The target is the sucrose operon repressor ScrR from Vibrio, a transcription factor that controls genes for sucrose use; the chain modelled here may be only one domain of it. Its sequence is: MVSLHDVAKRAGVSKSTVSRVVNDEYGVKQSTKDKVQQAIDELGYQTNLVARDLKSQRTNLVGVIVPRVASNATSQGVDGLSLAFEEAGKQVLLASTQLSYQKEIDFIKLFNQKRVEGIILYATHLDEALVSAISSSQAPVVLVGQDGSLFNIPSIVHDDLRVALPRVVGW

The site combines a loop and neighbouring helices. The loop, Ser149 to Ser155, offers polar backbone, the amide side chain of Asn152 and the hydrophobic residues Leu150, Phe151, Ile153 and Pro154. The helices contribute Lys109, Glu128, Val131, Ser132, Ser135 and Arg167. The binder is a nanobody, numbered sequentially along its chain, and its starting sequence is: EVQLVESGGGLVQPGGSLRLSCAASGGTSEDYTDGWFRQAPGKEREFVAAIKVSLGKTAYADSVKGRFTISADNSKNTAYLQMNSLKPEDTAVYYCAKGFYGYPWDWGQGTLVTVSS

Folding the sequences together gives this model.
Amino acid sequence: MVSLHDVAKRAGVSKSTVSRVVNDEYGVKQSTKDKVQQAIDELGYQTNLVARDLKSQRTNLVGVIVPRVASNATSQGVDGLSLAFEEAGKQVLLASTQLSYQKEIDFIKLFNQKRVEGIILYATHLDEALVSAISSSQAPVVLVGQDGSLFNIPSIVHDDLRVALPRVVGW
Amino acid sequence: EVQLVESGGGLVQPGGSLRLSCAASGGTSEDYTDGWFRQAPGKEREFVAAIKVSLGKTAYADSVKGRFTISADNSKNTAYLQMNSLKPEDTAVYYCAKGFYGYPWDWGQGTLVTVSS
């Protein structure tokens, strides 16, 4: 079966670059998009994506997990996210942990059960249990407010959602 | 998709040592995190250790700090978990895993470690 790795090797770019092209993310030069598309066509990767999409009906759901809805920063961030995802044809499922660390884990599990296509997690801290839940998540997770770099978890150091939106819209 | 194969599990007495290995194939040379997790019977899978060589960073679960050491040899596409001063509580199936930026983690099939008299 042709993988993203095979496409990356044929195109002469990184696997993350192939992912960005496939997900139509910002910041990829047209010349790079062309190389990746040519590799996809030559290897037949598009055929595998089409077959998968037909079998696993997409939900167009995105999960957003926040500690508290009532704070001004959280409310404004959530409003911006909802507008951006709605424009991209996605619906936001919003969950509030009310500062409970266990609820962060529970909502990750719940959103995976609902087959969300991605999760934006405003984590209170990044501990062992949360790392385990994120690493087991089938949906990609983006952290806000915590540094996930050790674990290769996409993360935003500040509440600047403009940096995260290109990564998540391609979901 | 990376294919991961664990080895080195077995039966060992309390206080003993084991070294687990995780051989990877089919992956790229991209920057990834190697991890070890474990699952005891009737319990959820829990984090044990992680290493990201490119950042020079490691992390360990509190229950294994000072006893377990994670390492990786990128020339062999292999990660290791050196387990010393083993306790019966360390009995579990140990899984290796690899985390790539923005992707779900890839997992091995697991290797059983039993710590018993």
């Amino acid at each position: 079966m042709v993988s993203l790795h095979d496409v990356a090797k044929r195109a002469g770019v990184s696997k993350s670059t192939v992912s960005r092209v496939v997900n139509d993310e910002y910041g990829v030069k047209q010349s790079t998009k062309d190389k990746v598309q040519q590799a996809i066509d030559e290897l037949g990767y598009q055929t595998n994506l089409v077959a998968r999409d037909l079998k696993s009906q997409r939900t167009n759901l995105v999960g957003v997990i926040v500690p508290r809805v009532a704070s001004n920063a959280t409310s404004q961030g959530v409003d911006g996210l909802s507008l951006a995802f709605e424009e991209a044809g996605k619906q936001v499922l919003l969950a509030s942990t009310q500062l409970s660390y266990q609820k962060e884990i529970d909502f990750i599990k719940l959103f995976n059960q609902k087959r969300v296509e991605g999760i934006i997690l405003y984590a209170t801290h990044l501990d062992e249990a949360l790392v385990s839940a994120i690493s087991s998540s089938q949906a990609p997770v983006v952290l806000v407010g915590q540094d996930g770099s050790l674990f290769n978890i996409p993360s935003i150091v500040h509440d600047d959602l403009r940096v995260a939106l290109p990564r998540v819209v391609g979901w | 998709e990376v294919q991961l194969v664990e080895s080195g599990g077995g039966l060992v007495q309390p206080g003993g040592s084991l070294r687990l290995s995780c051989a990877a194939s089919g992956g790229t040379s991209e920057d990834y995190t190697d991890g070890w997790f474990r699952q005891a019977p009737g319990k959820e899978r829990e984090f044990v250790a992680a290493i990201k060589v490119s950042l020079g960073k490691t992390a360990y679960a509190d229950s294994v700090k000072g006893r377990f050491t994670i390492s990786a040899d990128n020339s062999k596409n292999t990660a290791y978990l050196q387990m010393n001063s083993l306790k019966p509580e360390d009995t579990a199936v140990y899984y290796c895993a690899k985390g790539f930026y923005g992707y779900p983690w890839d997992w091995g099939q697991g290797t059983l470690v039993t710590v018993s008299s």

In the starting model, the binder's Thr33, Ala50, Lys52 and Leu55 lie along the loop, Gly99 and Tyr101 reach Asn152 and Pro154, and framework Glu44 forms a salt bridge with the target's Lys109. Both the structures and the outcomes below are computed; no affinity has been measured. Each variant is compared with the current lead, which it replaces only if it is predicted to bind better.

What happens to predicted binding with G99S + P104K is that it goes down sharply. In the lead, the backbone of Gly99 in CDR3 hydrogen-bonds to target Asn152, while Pro104 only grazes Ser137 and Gln138. The variant yields no reliable pose, so its new contacts cannot be read. Losing the flexibility of glycine or the rigidity of proline may disturb the loop, but the two changes are not separated.

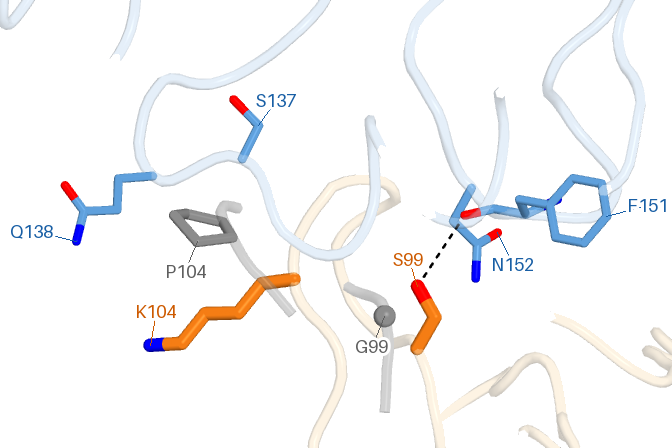
G99S + P104K in close-up, with the old side chains gray, the new ones orange and target residues Ser137, Gln138, Phe151 and Asn152 blue. Dashes in these pictures mark polar contacts in a single prediction; the description keeps to bonds found in a majority of the models.

K57R + G99R, when placed in the current lead, shifts predicted binding strongly in its favor. In CDR2, Lys57 merely brushes Leu150, whereas Arg57 lies against it and forms a salt bridge with the target's Asp147. In CDR3, Arg99 keeps the backbone hydrogen bond to Asn152 and adds side-chain contact with Asn152 and Ile153. The longer, positively charged side chains plausibly help, though the pair shares the credit. Both changes enter the new lead.

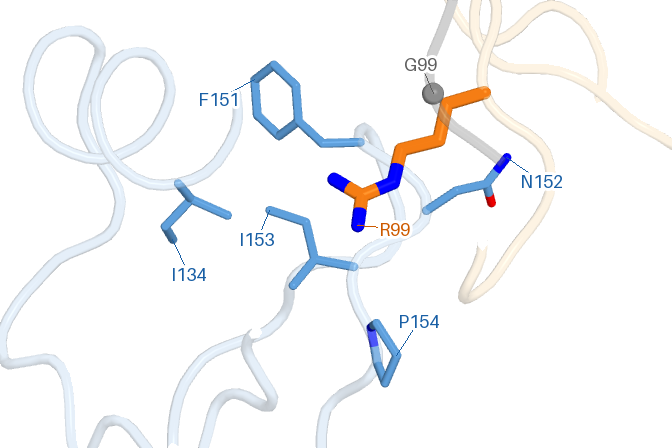
The G99R change in close-up, beside target residues Phe151, Asn152, Ile153 and Pro154.

The binder is next changed by A59S + Y101G, and what follows for predicted binding is a large impairment. Ala59 in CDR2 sits at the edge of Leu150 and Phe151; Tyr101 in CDR3 covers Asn152 and Pro154. No dependable pose emerges for the variant. Glycine has no side chain to replace the tyrosine ring, which may account for part of the loss.

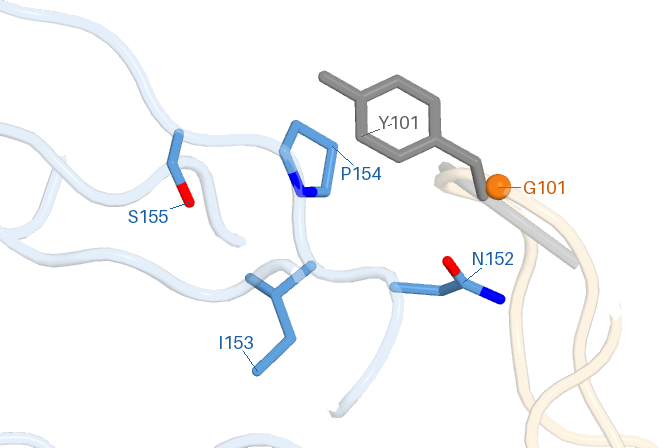
The Y101G change, laid onto the earlier design's pose, near target residues Asn152, Ile153, Pro154 and Ser155.

Once T33S + R57P is in the sequence, affinity is predicted to be lower. Ser33 in CDR1 keeps the hydrogen bond to the backbone of Leu150, but loses the one to Asn152 and the contact with the side chain of Leu150. Pro57 gives up the salt bridge with Asp147 and most of the contact with Leu150. New contacts from Lys52, Arg99 and Trp107 evidently do not compensate. Proline carries no charge to offer Asp147, a likely part of the cost.

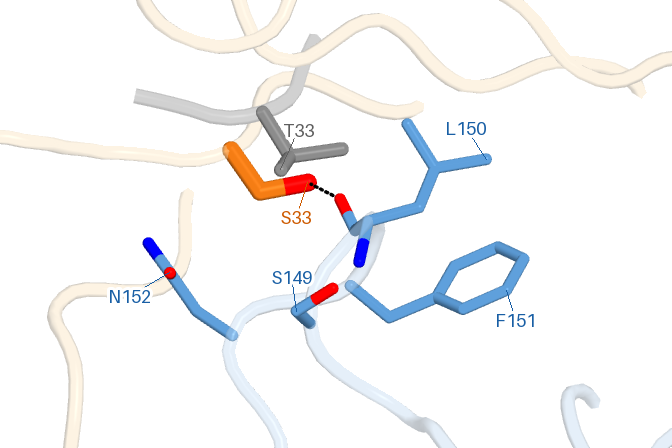
The T33S change in close-up, with target residues Ser149, Leu150, Phe151 and Asn152.

For A59L + F100D, binding is predicted to deteriorate relative to the current lead. Leu59 gains fuller contact with Leu150 and Phe151, and residue 100 in CDR3 touches Asn152 only lightly, as phenylalanine or as aspartate. Trp105 gains Phe151, while Arg99 loses Ile153. These contacts do not clearly explain the decline; they show that added hydrophobic contact need not bring a better prediction.

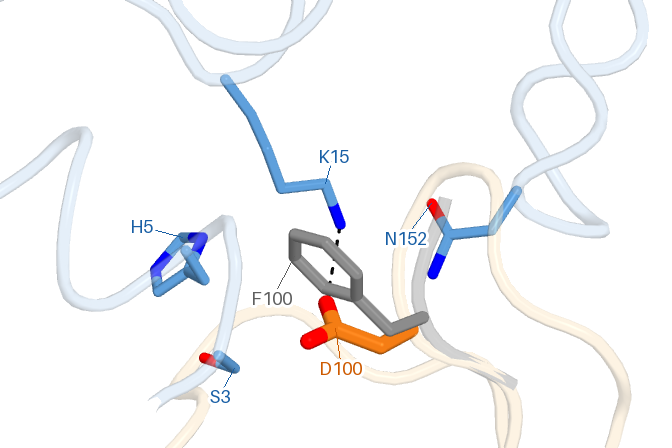
The F100D change, with the old binder laid onto the new pose, near target residues Ser3, His5, Lys15 and Asn152.

What happens with L55N + W105N is that predicted binding goes down by a large margin. Leu55 in CDR2 rests on Ser149, and Asn55 has no lasting contact. Trp105 in CDR3 both hydrogen-bonds to and lies against Ser135; Asn105 retains only the contact. Thr33 also loses its hydrogen bond to Asn152, and Arg57 its salt bridge with Asp147. Asparagine is smaller than tryptophan and less hydrophobic than leucine, so weaker burial is a reasonable inference.

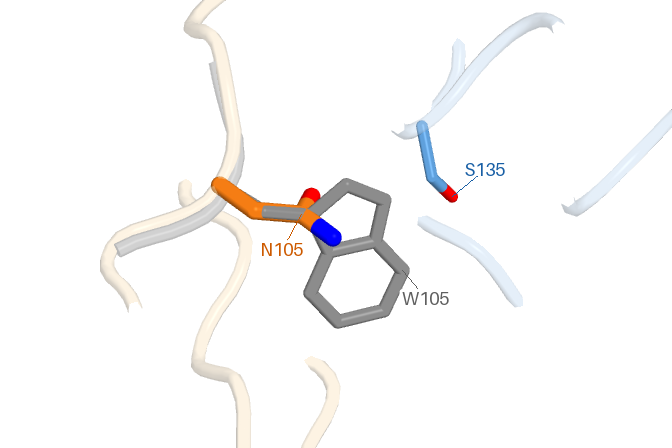
The W105N change, with the old binder laid onto the new pose, beside target residue Ser135.

D31T + A50I, placed in the current lead, shifts predicted binding strongly against the design. Asp31 in CDR1 lies at the margin of Asn152, and Ala50 in CDR2 sits directly against Phe151. The model gives no trustworthy placement for the replacements. Isoleucine is bulkier than alanine and may crowd Phe151, although D31T could also contribute.

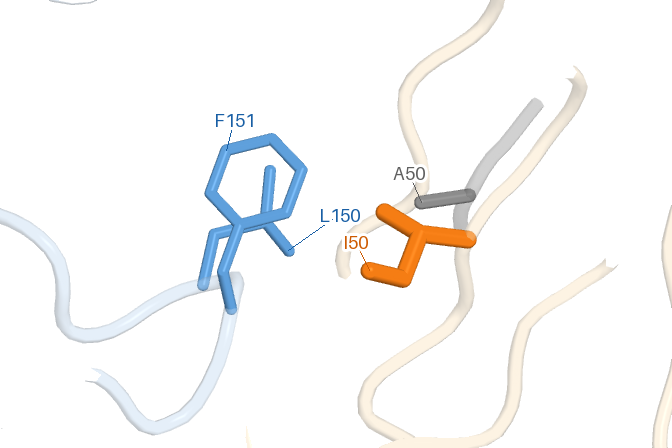
The A50I change in close-up, with target residues Leu150 and Phe151.

The binder is changed by T58S + R99P, and the predicted consequence is severe impairment. Thr58 in CDR2 has only slight contact with Leu150. Arg99 is more engaged, with its backbone hydrogen bond to Asn152 and its side chain against Asn152 and Ile153. The variant has no pose firm enough to interpret. Proline lacks arginine's long, charged side chain and restricts the backbone, which may harm this part of CDR3.

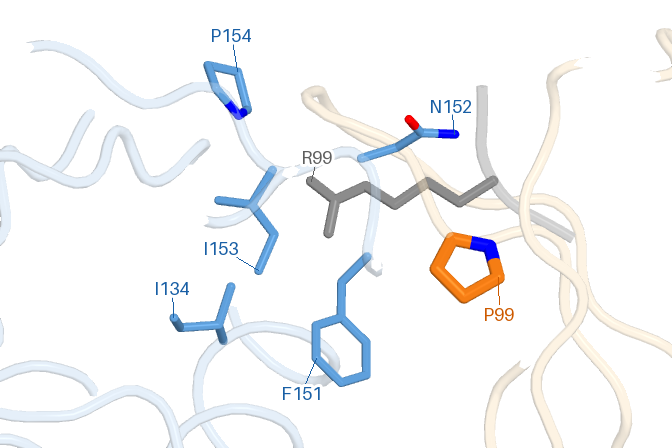
The R99P change, laid onto the earlier design's pose, near target residues Phe151, Asn152, Ile153 and Pro154.

Once Y32W + Y101T is in the sequence, affinity is predicted to be much lower. Tyr32 in CDR1 makes only marginal contact with Asn152, while Tyr101 covers Asn152 and Pro154. The new arrangement cannot be modelled with confidence. Threonine is much smaller than tyrosine and has no aromatic ring, so lost coverage at position 101 is a plausible cause, with Y32W as a possible contributor.

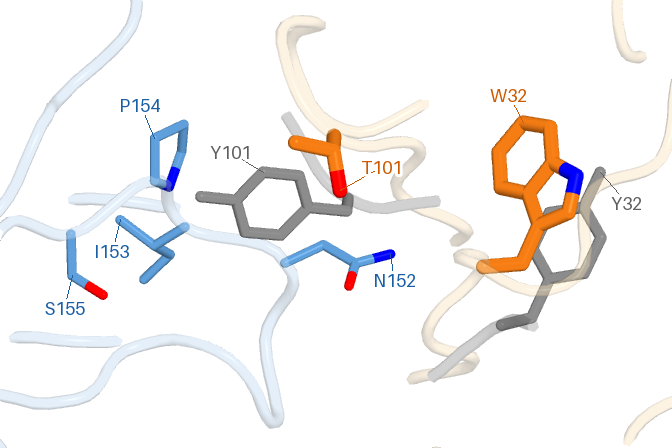
Y32W + Y101T in close-up, with target residues Asn152, Ile153, Pro154 and Ser155.

With V53L + R57L, predicted binding deteriorates greatly against the current lead. Val53 in CDR2 has no steady partner on the target, whereas Arg57 pairs with Asp147 and lies on Leu150. No credible pose is available for the variant. Leucine could still offer Leu150 a hydrophobic surface but cannot form a salt bridge with Asp147, which may matter here.

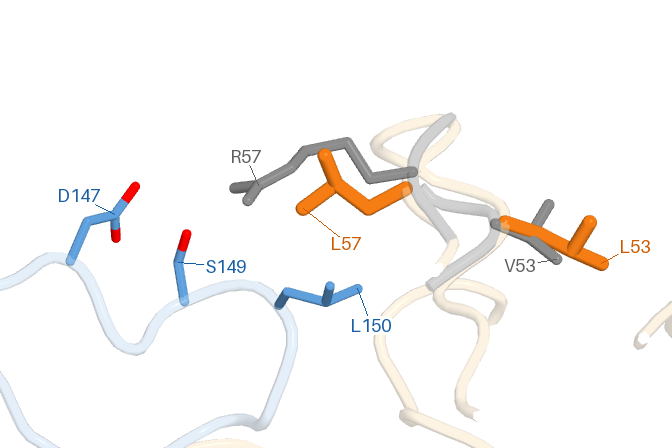
V53L + R57L, laid onto the earlier design's pose, near target residues Asp147, Ser149 and Leu150.

What happens to predicted binding with D31E + G102R is that it falls steeply. Asp31 is only at the edge of Asn152, and glutamate preserves its charge. Gly102 in CDR3 forms a backbone-to-backbone hydrogen bond with Asn152. The variant's pose is too uncertain to show whether that bond survives; a bulky arginine in place of glycine may disturb it.

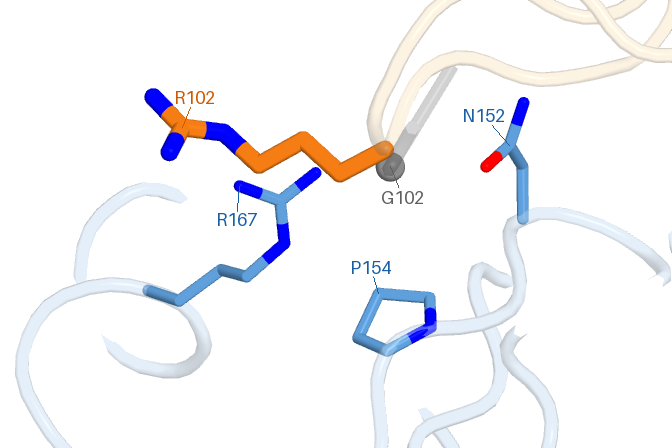
The G102R change, laid onto the earlier design's pose, near target residues Asn152, Pro154 and Arg167.

R57Y + R99F, when placed in the current lead, shifts predicted binding strongly in the unfavorable direction. Arg57 contributes the salt bridge with Asp147 and contact with Leu150; Arg99 contributes its backbone hydrogen bond to Asn152 and contact with Asn152 and Ile153. No secure pose replaces these. Both changes exchange a positive charge for an aromatic ring, and the lost charge is a likely, though unseparated, factor.

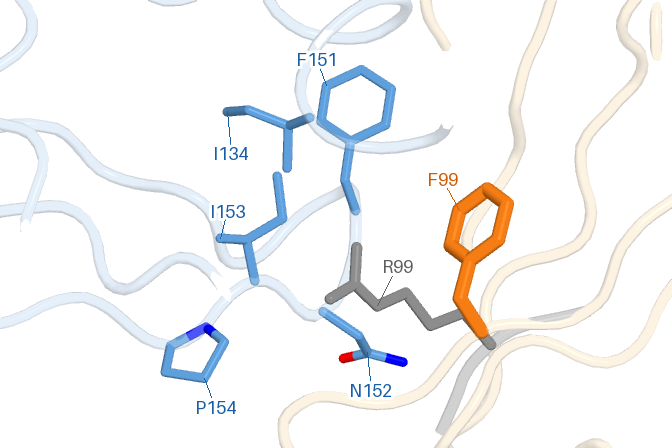
The R99F change, laid onto the earlier design's pose, near target residues Phe151, Asn152, Ile153 and Pro154.

The binder is changed by K52R + F100T, and what follows is a predicted enhancement, plain but smaller than a large shift. Arg52 in CDR2 keeps the hydrogen bonds to the backbone of Ser149 and to Asn152, keeps its contact with Leu150, and now also lies against Asn152. Thr100 touches Asn152 as lightly as Phe100 did. Arg99 gains a hydrogen bond to the backbone of Phe151 but leaves Ile153. Arginine's larger polar group may suit this loop, though F100T may share the credit. Both changes are carried into the new lead.

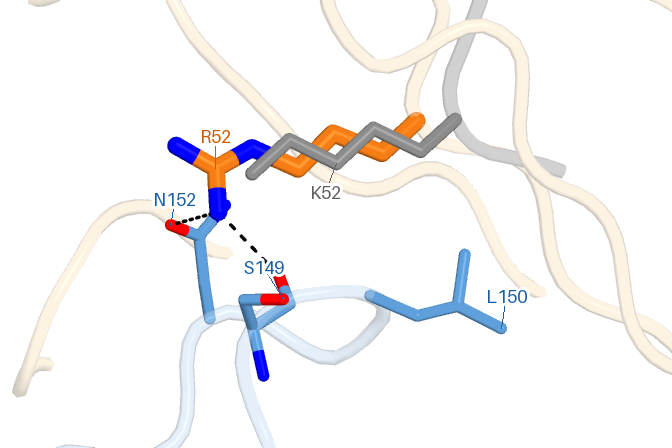
The K52R change in close-up, with target residues Ser149, Leu150 and Asn152.

Once Y32Q + Y103W is in the sequence, affinity is predicted to be lower. Residue 32 remains at the fringe of Asn152, and residue 103 in CDR3 has no steady target contact before or after. The one recorded loss is Arg99's hydrogen bond to the backbone of Phe151. That may contribute, but the contacts give no full explanation.

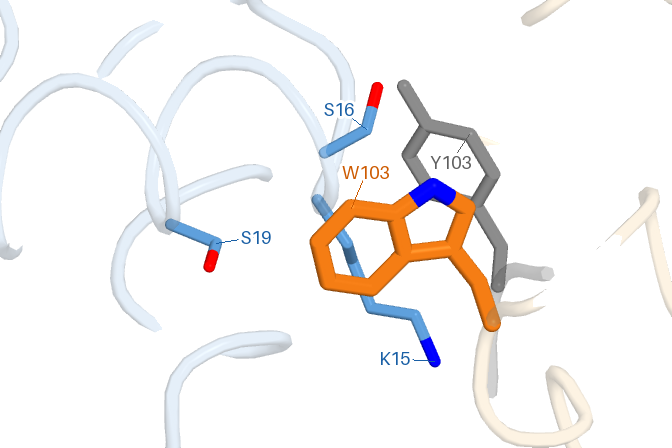
The Y103W change, with the old binder laid onto the new pose, near target residues Lys15, Ser16 and Ser19.

For D31K + Y101D, binding is predicted to deteriorate relative to the current lead. Lys31 keeps the backbone hydrogen bond to Asn152. Asp101 also keeps its backbone bond to Asn152, but loses the side-chain contact with Asn152 and Pro154 and the hydrogen bond to Arg167. Arg52 and Arg99 lose contacts as well. Aspartate's negative charge could in principle suit Arg167, yet no such contact appears; the missing tyrosine ring is the likelier problem.

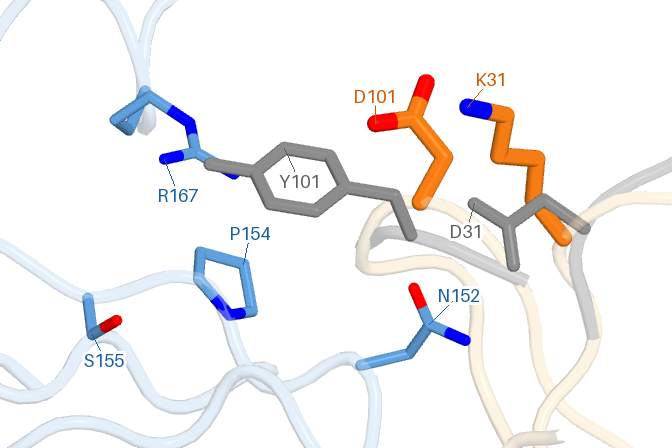
D31K + Y101D in close-up, with target residues Asn152, Pro154, Ser155 and Arg167.

The best design overall is therefore the lead carrying K52R, K57R, G99R and F100T, predicted to be far better than the start, with a modelled interface of moderate confidence. Its sequence is: EVQLVESGGGLVQPGGSLRLSCAASGGTSEDYTDGWFRQAPGKEREFVAAIRVSLGRTAYADSVKGRFTISADNSKNTAYLQMNSLKPEDTAVYYCAKRTYGYPWDWGQGTLVTVSS

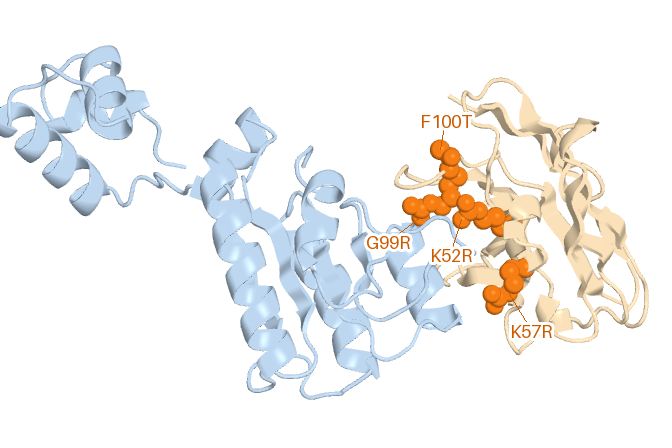
The whole final complex, with the target pale blue, the binder pale orange and the side chains that differ from the start shown as orange spheres.

Taken together, the predictions favor a binder that follows the Ser149 to Pro154 loop with both polar and aromatic groups. Asn152 is the center of the site, met by Thr33, Arg52, Arg99, Tyr101 and Gly102. Arginine is favored at positions 52, 57 and 99, although each gain comes from a pair of changes. At 57, proline, leucine and tyrosine all accompany losses, but the salt bridge with Asp147 is absent from the final model, where Arg57 still contacts Leu150. At 99, serine, proline and phenylalanine fare poorly.

Position 101 favors tyrosine: glycine, threonine and aspartate all accompany worse predictions. The predictions also favor keeping threonine at 33, small alanine at 50, leucine at 55, glycine at 102 and tryptophan at 105, each on the evidence of a single paired variant. Asp31 is best left alone, since threonine, glutamate and lysine all appear in weaker variants, though never by themselves. What to avoid, then, is removing the ring at 101, giving up positive charge at 57 or 99, or adding bulk at 50 or 102. Extra contact alone is a poor guide, as A59L + F100D shows.